# Substitutions in a minibinder against a DUF503 domain-containing protein

The target was a DUF503 domain-containing protein from Desulfonauticus.

Target sequence: MLIGVLKIKFKLHAVFSLKEKRKIAQSLKQKIKNKYNIAIAEVNHQDSLDFLEFGIVTISNKMNQIESILKKVQNYIEAMSSEEIIEIHTDFFGY

Starting binder sequence: SESLSLSELEEKVRALAAEIQSQGDELSEEEAEEKLSELDELISELMKRLPSKYGEALAIALASGNEEIYEKIREAALEEQRRSQ

All structures and outcomes here were computed rather than measured, so the effects are plausible but untested predictions.

## I43->Q

I43, on the binder's second helix, had no steady contact with the target. In this binder, I43->Q was predicted to boost binding. The glutamine hydrogen-bonded to target Q46, and binder I73 picked up packing against target V57. An amide can make a hydrogen bond that isoleucine's side chain cannot, which probably explained the gain. This design became the template, the best sequence so far and the basis for further substitutions.

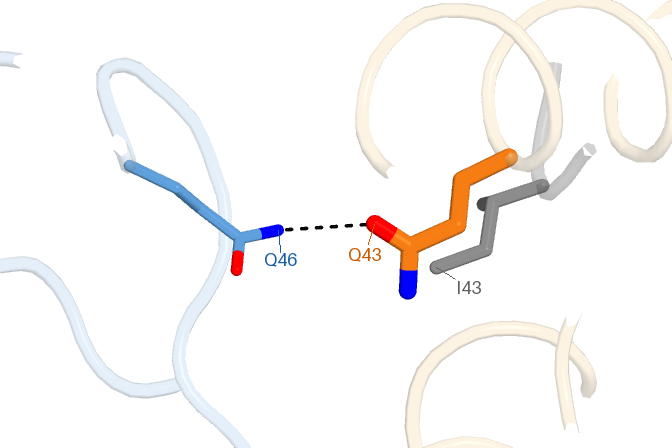
I43->Q beside target Q46, with the old side chain in gray, the new one in orange and target residues in blue. Only one of the repeated predictions is pictured each time, with dashes for its possible hydrogen bonds; some don't hold up in repeat predictions, and the text doesn't count them.

## L36->A/I60->T

Binder L36, on helix 2, packed against target L18 and Q46, while I60, on helix 3, lay against target I40, V43, G55 and V57. My read on the pair was a probable loss in predicted affinity, and the template stayed.

A36 touched target Q46 and D47 but no longer L18, and T60 kept all its partners except I40. Binder D25 gained a salt bridge to target R22, while binder E29 lost its hydrogen bond to the target K19 backbone. Both substitutions removed hydrophobic surface, a plausible cost, but this design could not apportion it.

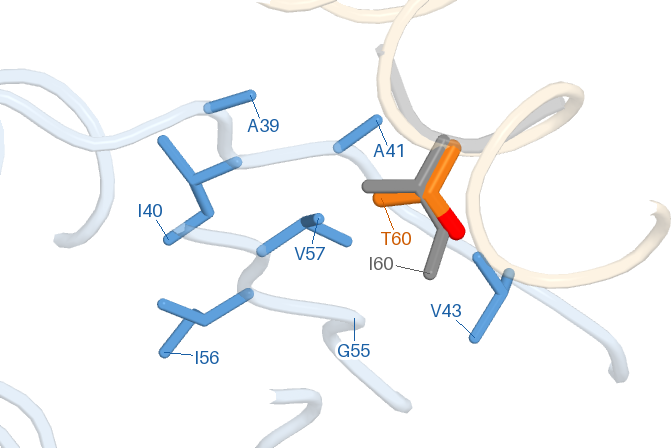
I60->T among target I40, V43, G55 and V57.

## E33->W/K53->R

Binder E33, on helix 2, sat near the like charge of target D47. K53, on helix 3, packed against target D91 and F93 and formed a salt bridge with D91. The sequence containing both substitutions was predicted to bind about as tightly as the template and was not kept.

W33 packed on target L18, while R53 preserved the salt bridge and F93 contact and hydrogen-bonded to the target F92 backbone. Contacts lost by binder I60 and S64 may have offset any benefit from removing the repulsion.

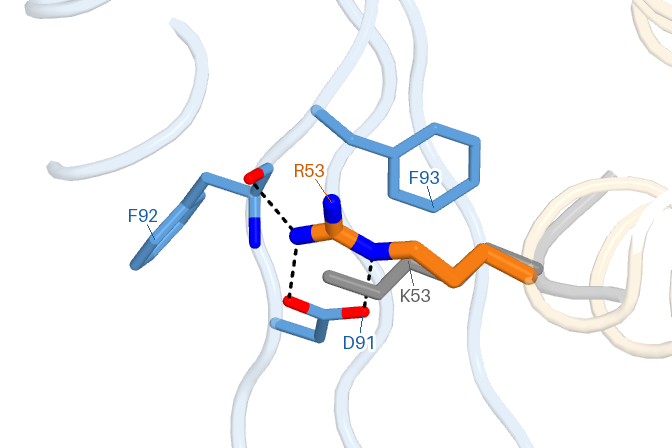
K53->R beside target D91, F92 and F93.

## A32->L

A32, on the binder's second helix, packed against target L18. Set against the template, A32->L came out ahead in predicted binding and was carried forward.

The leucine reached both L18 and K19 of the target, probably covering more of their nonpolar surface than a methyl group could. Contacts around target R22 also rearranged: it lost a hydrogen bond to the backbone of binder G24, but gained bonds to the backbones of binder I20 and Q21 and a salt bridge to binder D25.

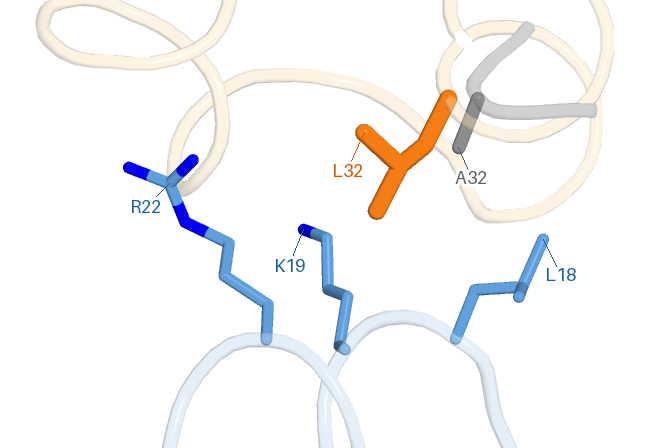
A32->L near target L18, K19 and R22.

## I60->T

In the new template, binder I60 packed on target strand residues G55 and V57. I60->T was expected to leave the complex about as strong, and isoleucine stayed.

Threonine kept both contacts and added target V43, although binder L39 and D40 each lost a contact with target Q46. Being branched like isoleucine, it could apparently fill enough of the site. This pointed to L36->A as the likelier cause of the earlier loss, with the caveat that the template had since changed.

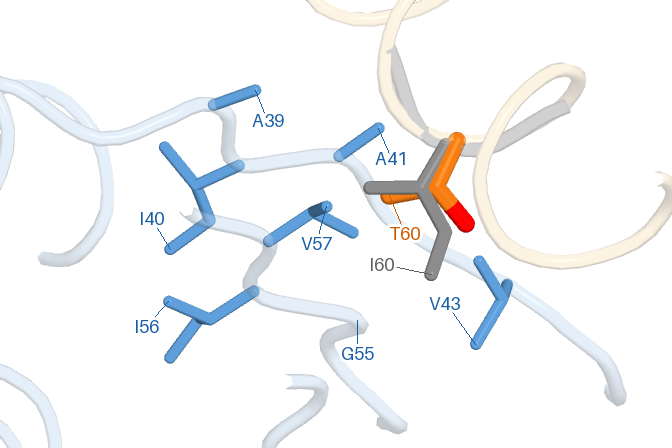
I60->T facing target V43, G55 and V57.

## Y70->R/I73->V

Both positions lay on the binder's fourth helix, where Y70 had no steady target contact and I73 packed on target I3 and V57. In this binder, the pair boosted predicted binding, and the design became the template.

R70 made no steady contact either, and V73 only grazed target I3, V57 and I59. Elsewhere, binder I60 gained packing on target V43, and binder S64 gained hydrogen bonds with target K33 and I40. A smaller residue at 73 may have let the helices settle closer, but the direct contacts did not explain the gain, and neither substitution was tested alone.

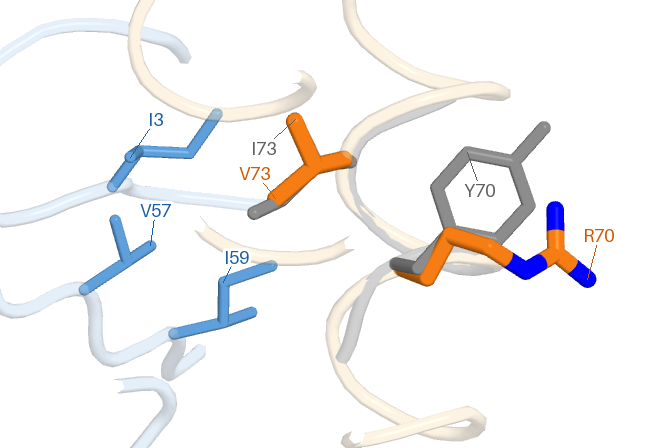
Y70->R/I73->V, shown with target I3, V57 and I59.

## N66->D/I69->A

Binder N66, in the loop before helix 4, hydrogen-bonded to the target I38 backbone and packed on target A39. I69, on that helix, packed against target I38, A39, V57 and I59. I read the prediction for this pair as probably no real difference in affinity, so the template stood.

D66 kept the packing but lost the hydrogen bond, and A69 merely brushed target A39 and I59. The contacts did not explain why such losses cost so little.

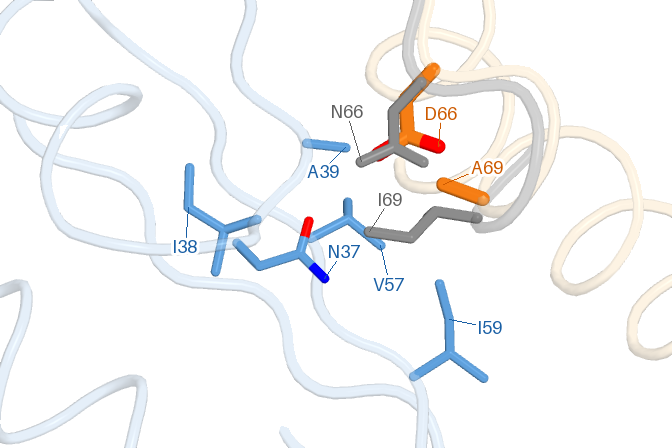
N66->D/I69->A near target I38, A39, V57 and I59.

## I60->E

Binder I60 now rested on target I40, V43, G55 and V57. The sequence containing I60->E was predicted to bind far more loosely and was discarded.

No reliable bound arrangement emerged, so there were no new contacts to interpret. Burying a carboxylate on this nonpolar patch would probably strip away its water without supplying a charged partner. Threonine, tolerated here, was smaller and uncharged.

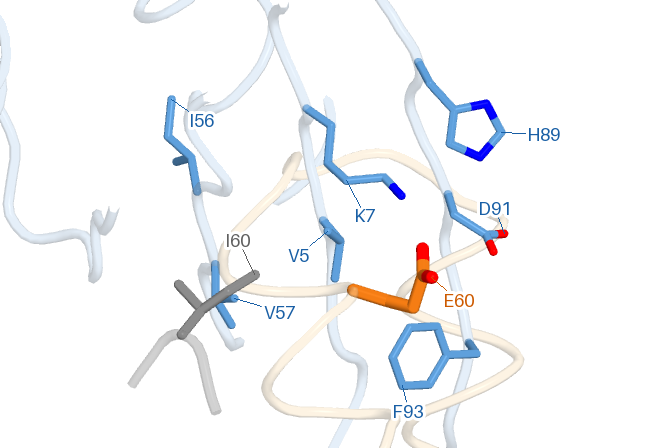
I60->E laid onto the template's pose, with target V5, K7, I56, V57, H89, D91 and F93.

## L27->F

L27, in the loop between the binder's first two helices, hydrogen-bonded to target K19 through its backbone. L27->F matched the template in predicted binding and was not adopted. Phenylalanine made the same bond, and a backbone contact presumably depended little on the side chain.

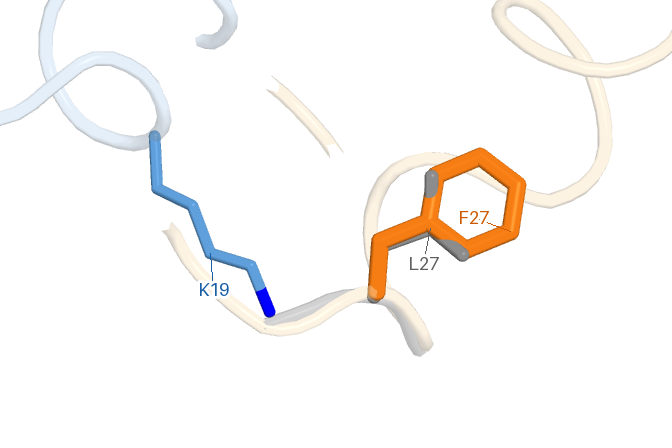
L27->F beside target K19.

## Q21->D/M47->R

Binder Q21, on helix 1, made backbone hydrogen bonds to target R22 and Q26 and also hydrogen-bonded to target K29. M47, on helix 2, had no steady target contact. Together the substitutions were expected to leave the strength of the complex about the same, and the template remained.

D21 formed a salt bridge with K29 and kept the bond to R22 but not Q26, while R47 only skimmed target N44. The pair seemed to trade polar contacts without net benefit.

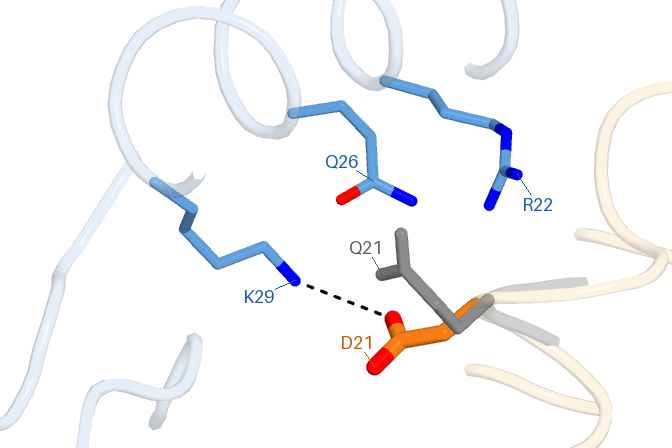
Q21->D with target R22, Q26 and K29.

## K53->P

Binder K53 still packed on target D91 and F93, with a salt bridge to D91. In this binder, K53->P did not appreciably alter predicted binding, and lysine was retained. Proline touched only F93, suggesting that the salt bridge contributed little, as is common when water competes for the charges.

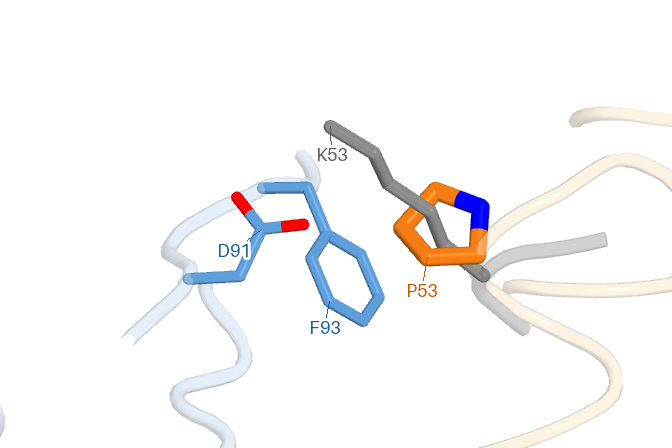
K53->P beside target D91 and F93.

## K53->L

This substitution put a nonpolar chain in place of the same lysine, the partner of target D91 and F93. My read was that predicted affinity hardly moved, and the template stayed. Leucine packed on both residues without a salt bridge. Lysine, arginine, proline and leucine had all reached F93, so that contact may have mattered more than charge.

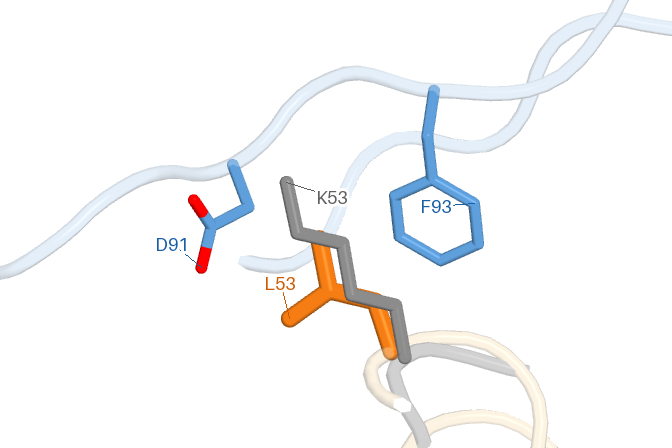
K53->L beside target D91 and F93.

## Q21->D

Binder Q21, which bonded to target R22, Q26 and K29, was now changed alone. The sequence containing Q21->D was modelled as binding with about unchanged tightness and was not kept. Aspartate preserved both backbone bonds and formed a salt bridge with K29, while binder I69 and E80 lost contacts with target V57 and Y95, respectively. An amide and a carboxylate apparently served this lysine about equally.

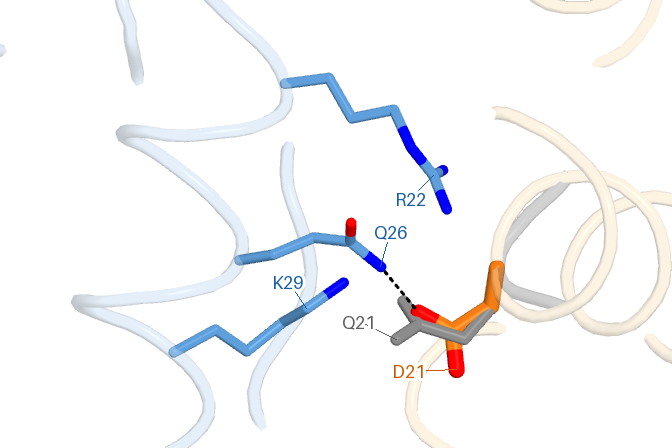
Q21->D alone, with target R22, Q26 and K29.

## K53->P/S64->A

Binder K53 contacted target D91 and F93. S64, on helix 3, packed on target A39 and I40 and hydrogen-bonded to target K33 and the I40 backbone. The pair stood level with the template in predicted binding and was left behind.

P53 again touched only F93, and A64 kept its packing but lost both hydrogen bonds. Since proline alone had been neutral, a small side chain at 64 seemed sufficient even without a hydroxyl.

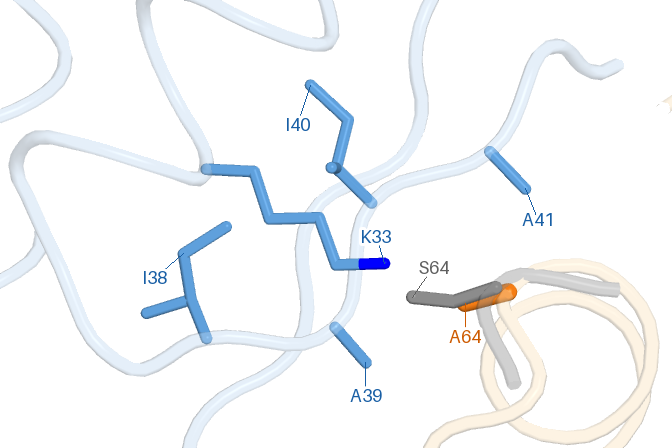
S64->A near target K33, A39 and I40.

## A61->L

A61, on the binder's third helix, lightly touched target A39. A61->L was expected to weaken the complex, so alanine stayed.

Leucine packed on target V57, but binder A57 lost its own contact with that residue, and binder E29 lost contacts with target S17 and K19. The added bulk may have wedged the helix away from the sheet. That explanation was tentative, because the same contacts had vanished without penalty in N66->D/I69->A.

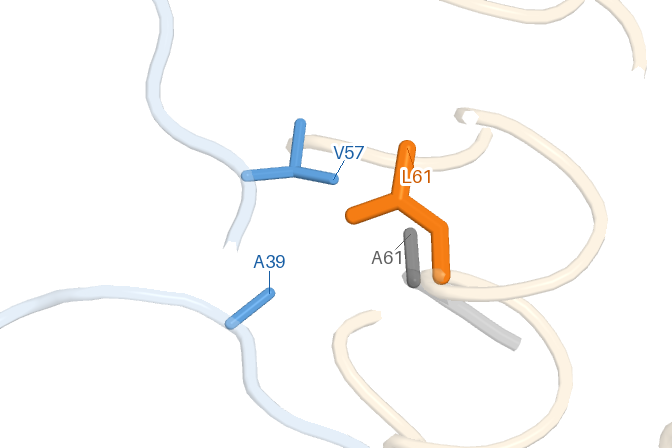
A61->L between target A39 and V57.

## E75->A

Binder E75, on helix 4, had no steady target contact. In this binder, E75->A made no real difference to predicted binding and was not carried forward. Alanine made no steady contact either, consistent with a position outside the interface.

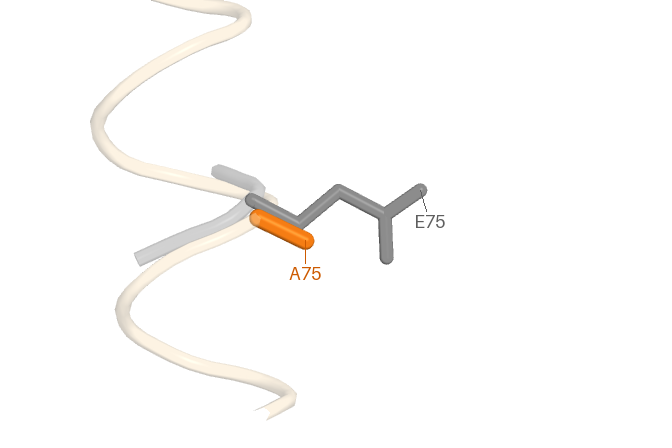
E75->A, with no target residue close enough to be drawn.

## L39->I

Binder L39, on helix 2, made only glancing contact with target Q46. I took the prediction for L39->I to mean little change in affinity, and the template held. Isoleucine touched Q46 just as lightly, as seemed reasonable for an isomer at the edge of the interface. New contacts by binder L36, D40 and Y54 brought no evident benefit.

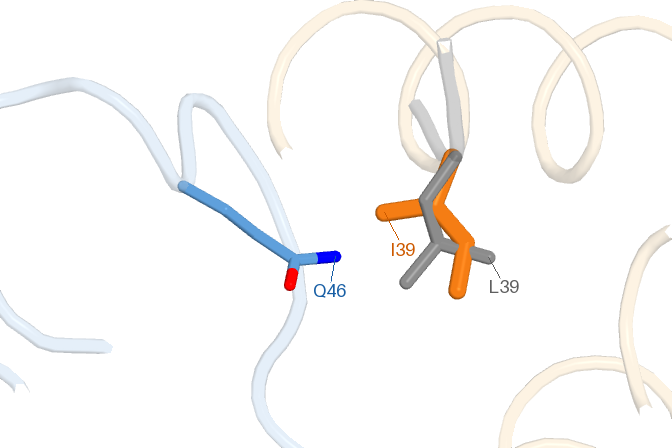
L39->I beside target Q46.

## K53->P/E75->A

This design replaced both binder K53, which contacted target D91 and F93, and E75, which had no steady partner. The sequence was predicted to bind about as tightly as the template and was not adopted. P53 packed on F93 and A75 stayed clear of the target. Although binder Y54 and R83 gained hydrogen bonds to target G94 and Y95, respectively, two individually neutral substitutions remained neutral together.

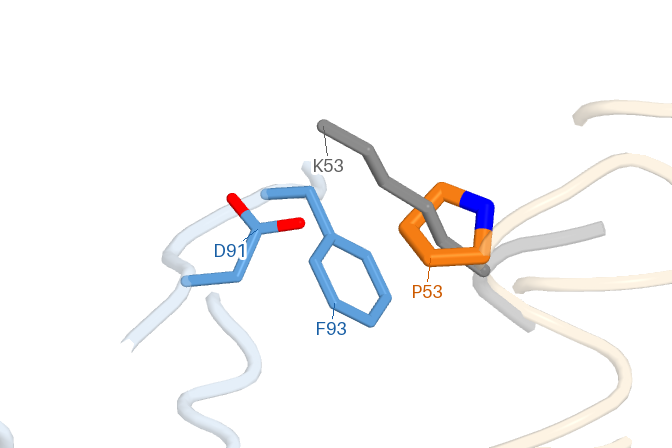
K53->P with target D91 and F93.

## The final design and what the target favors

The best design carried A32->L/I43->Q/Y70->R/I73->V. It was predicted to bind far better than the starting sequence, with a confidently modelled interface.

Final binder sequence: SESLSLSELEEKVRALAAEIQSQGDELSEEELEEKLSELDELQSELMKRLPSKYGEALAIALASGNEEIREKVREAALEEQRRSQ

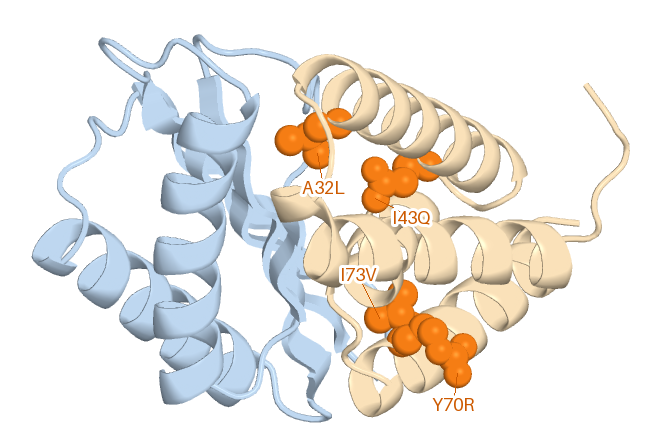
The final complex, with the target in pale blue, the binder in pale orange and the substituted side chains as orange spheres.

The predictions favored a binder that covered two regions of the target. Along the target's sheet, binder Y54, A57, I60 and I69 supplied nonpolar packing against target I3, F93, V57, A39 and their neighbors, though I69 could be trimmed in a paired substitution. Position 60 suited an uncharged, branched residue, and small residues suited 61 and 64. Valine at 73 was favored together with arginine at 70.

In the other region, the predictions favored leucine at binder 32, and probably 36, against target L18, and a hydrogen-bonding glutamine at 43 for target Q46. Binder Q21, D25 and E29 provided polar contacts around target K19, R22 and K29, while positions 21, 27, 39, 53 and 75 tolerated the alternatives tried.

The changes the predictions argued against were glutamate at binder 60, added bulk at 61 and, less certainly, shortening L36. Adding or removing a peripheral salt bridge made little predicted difference.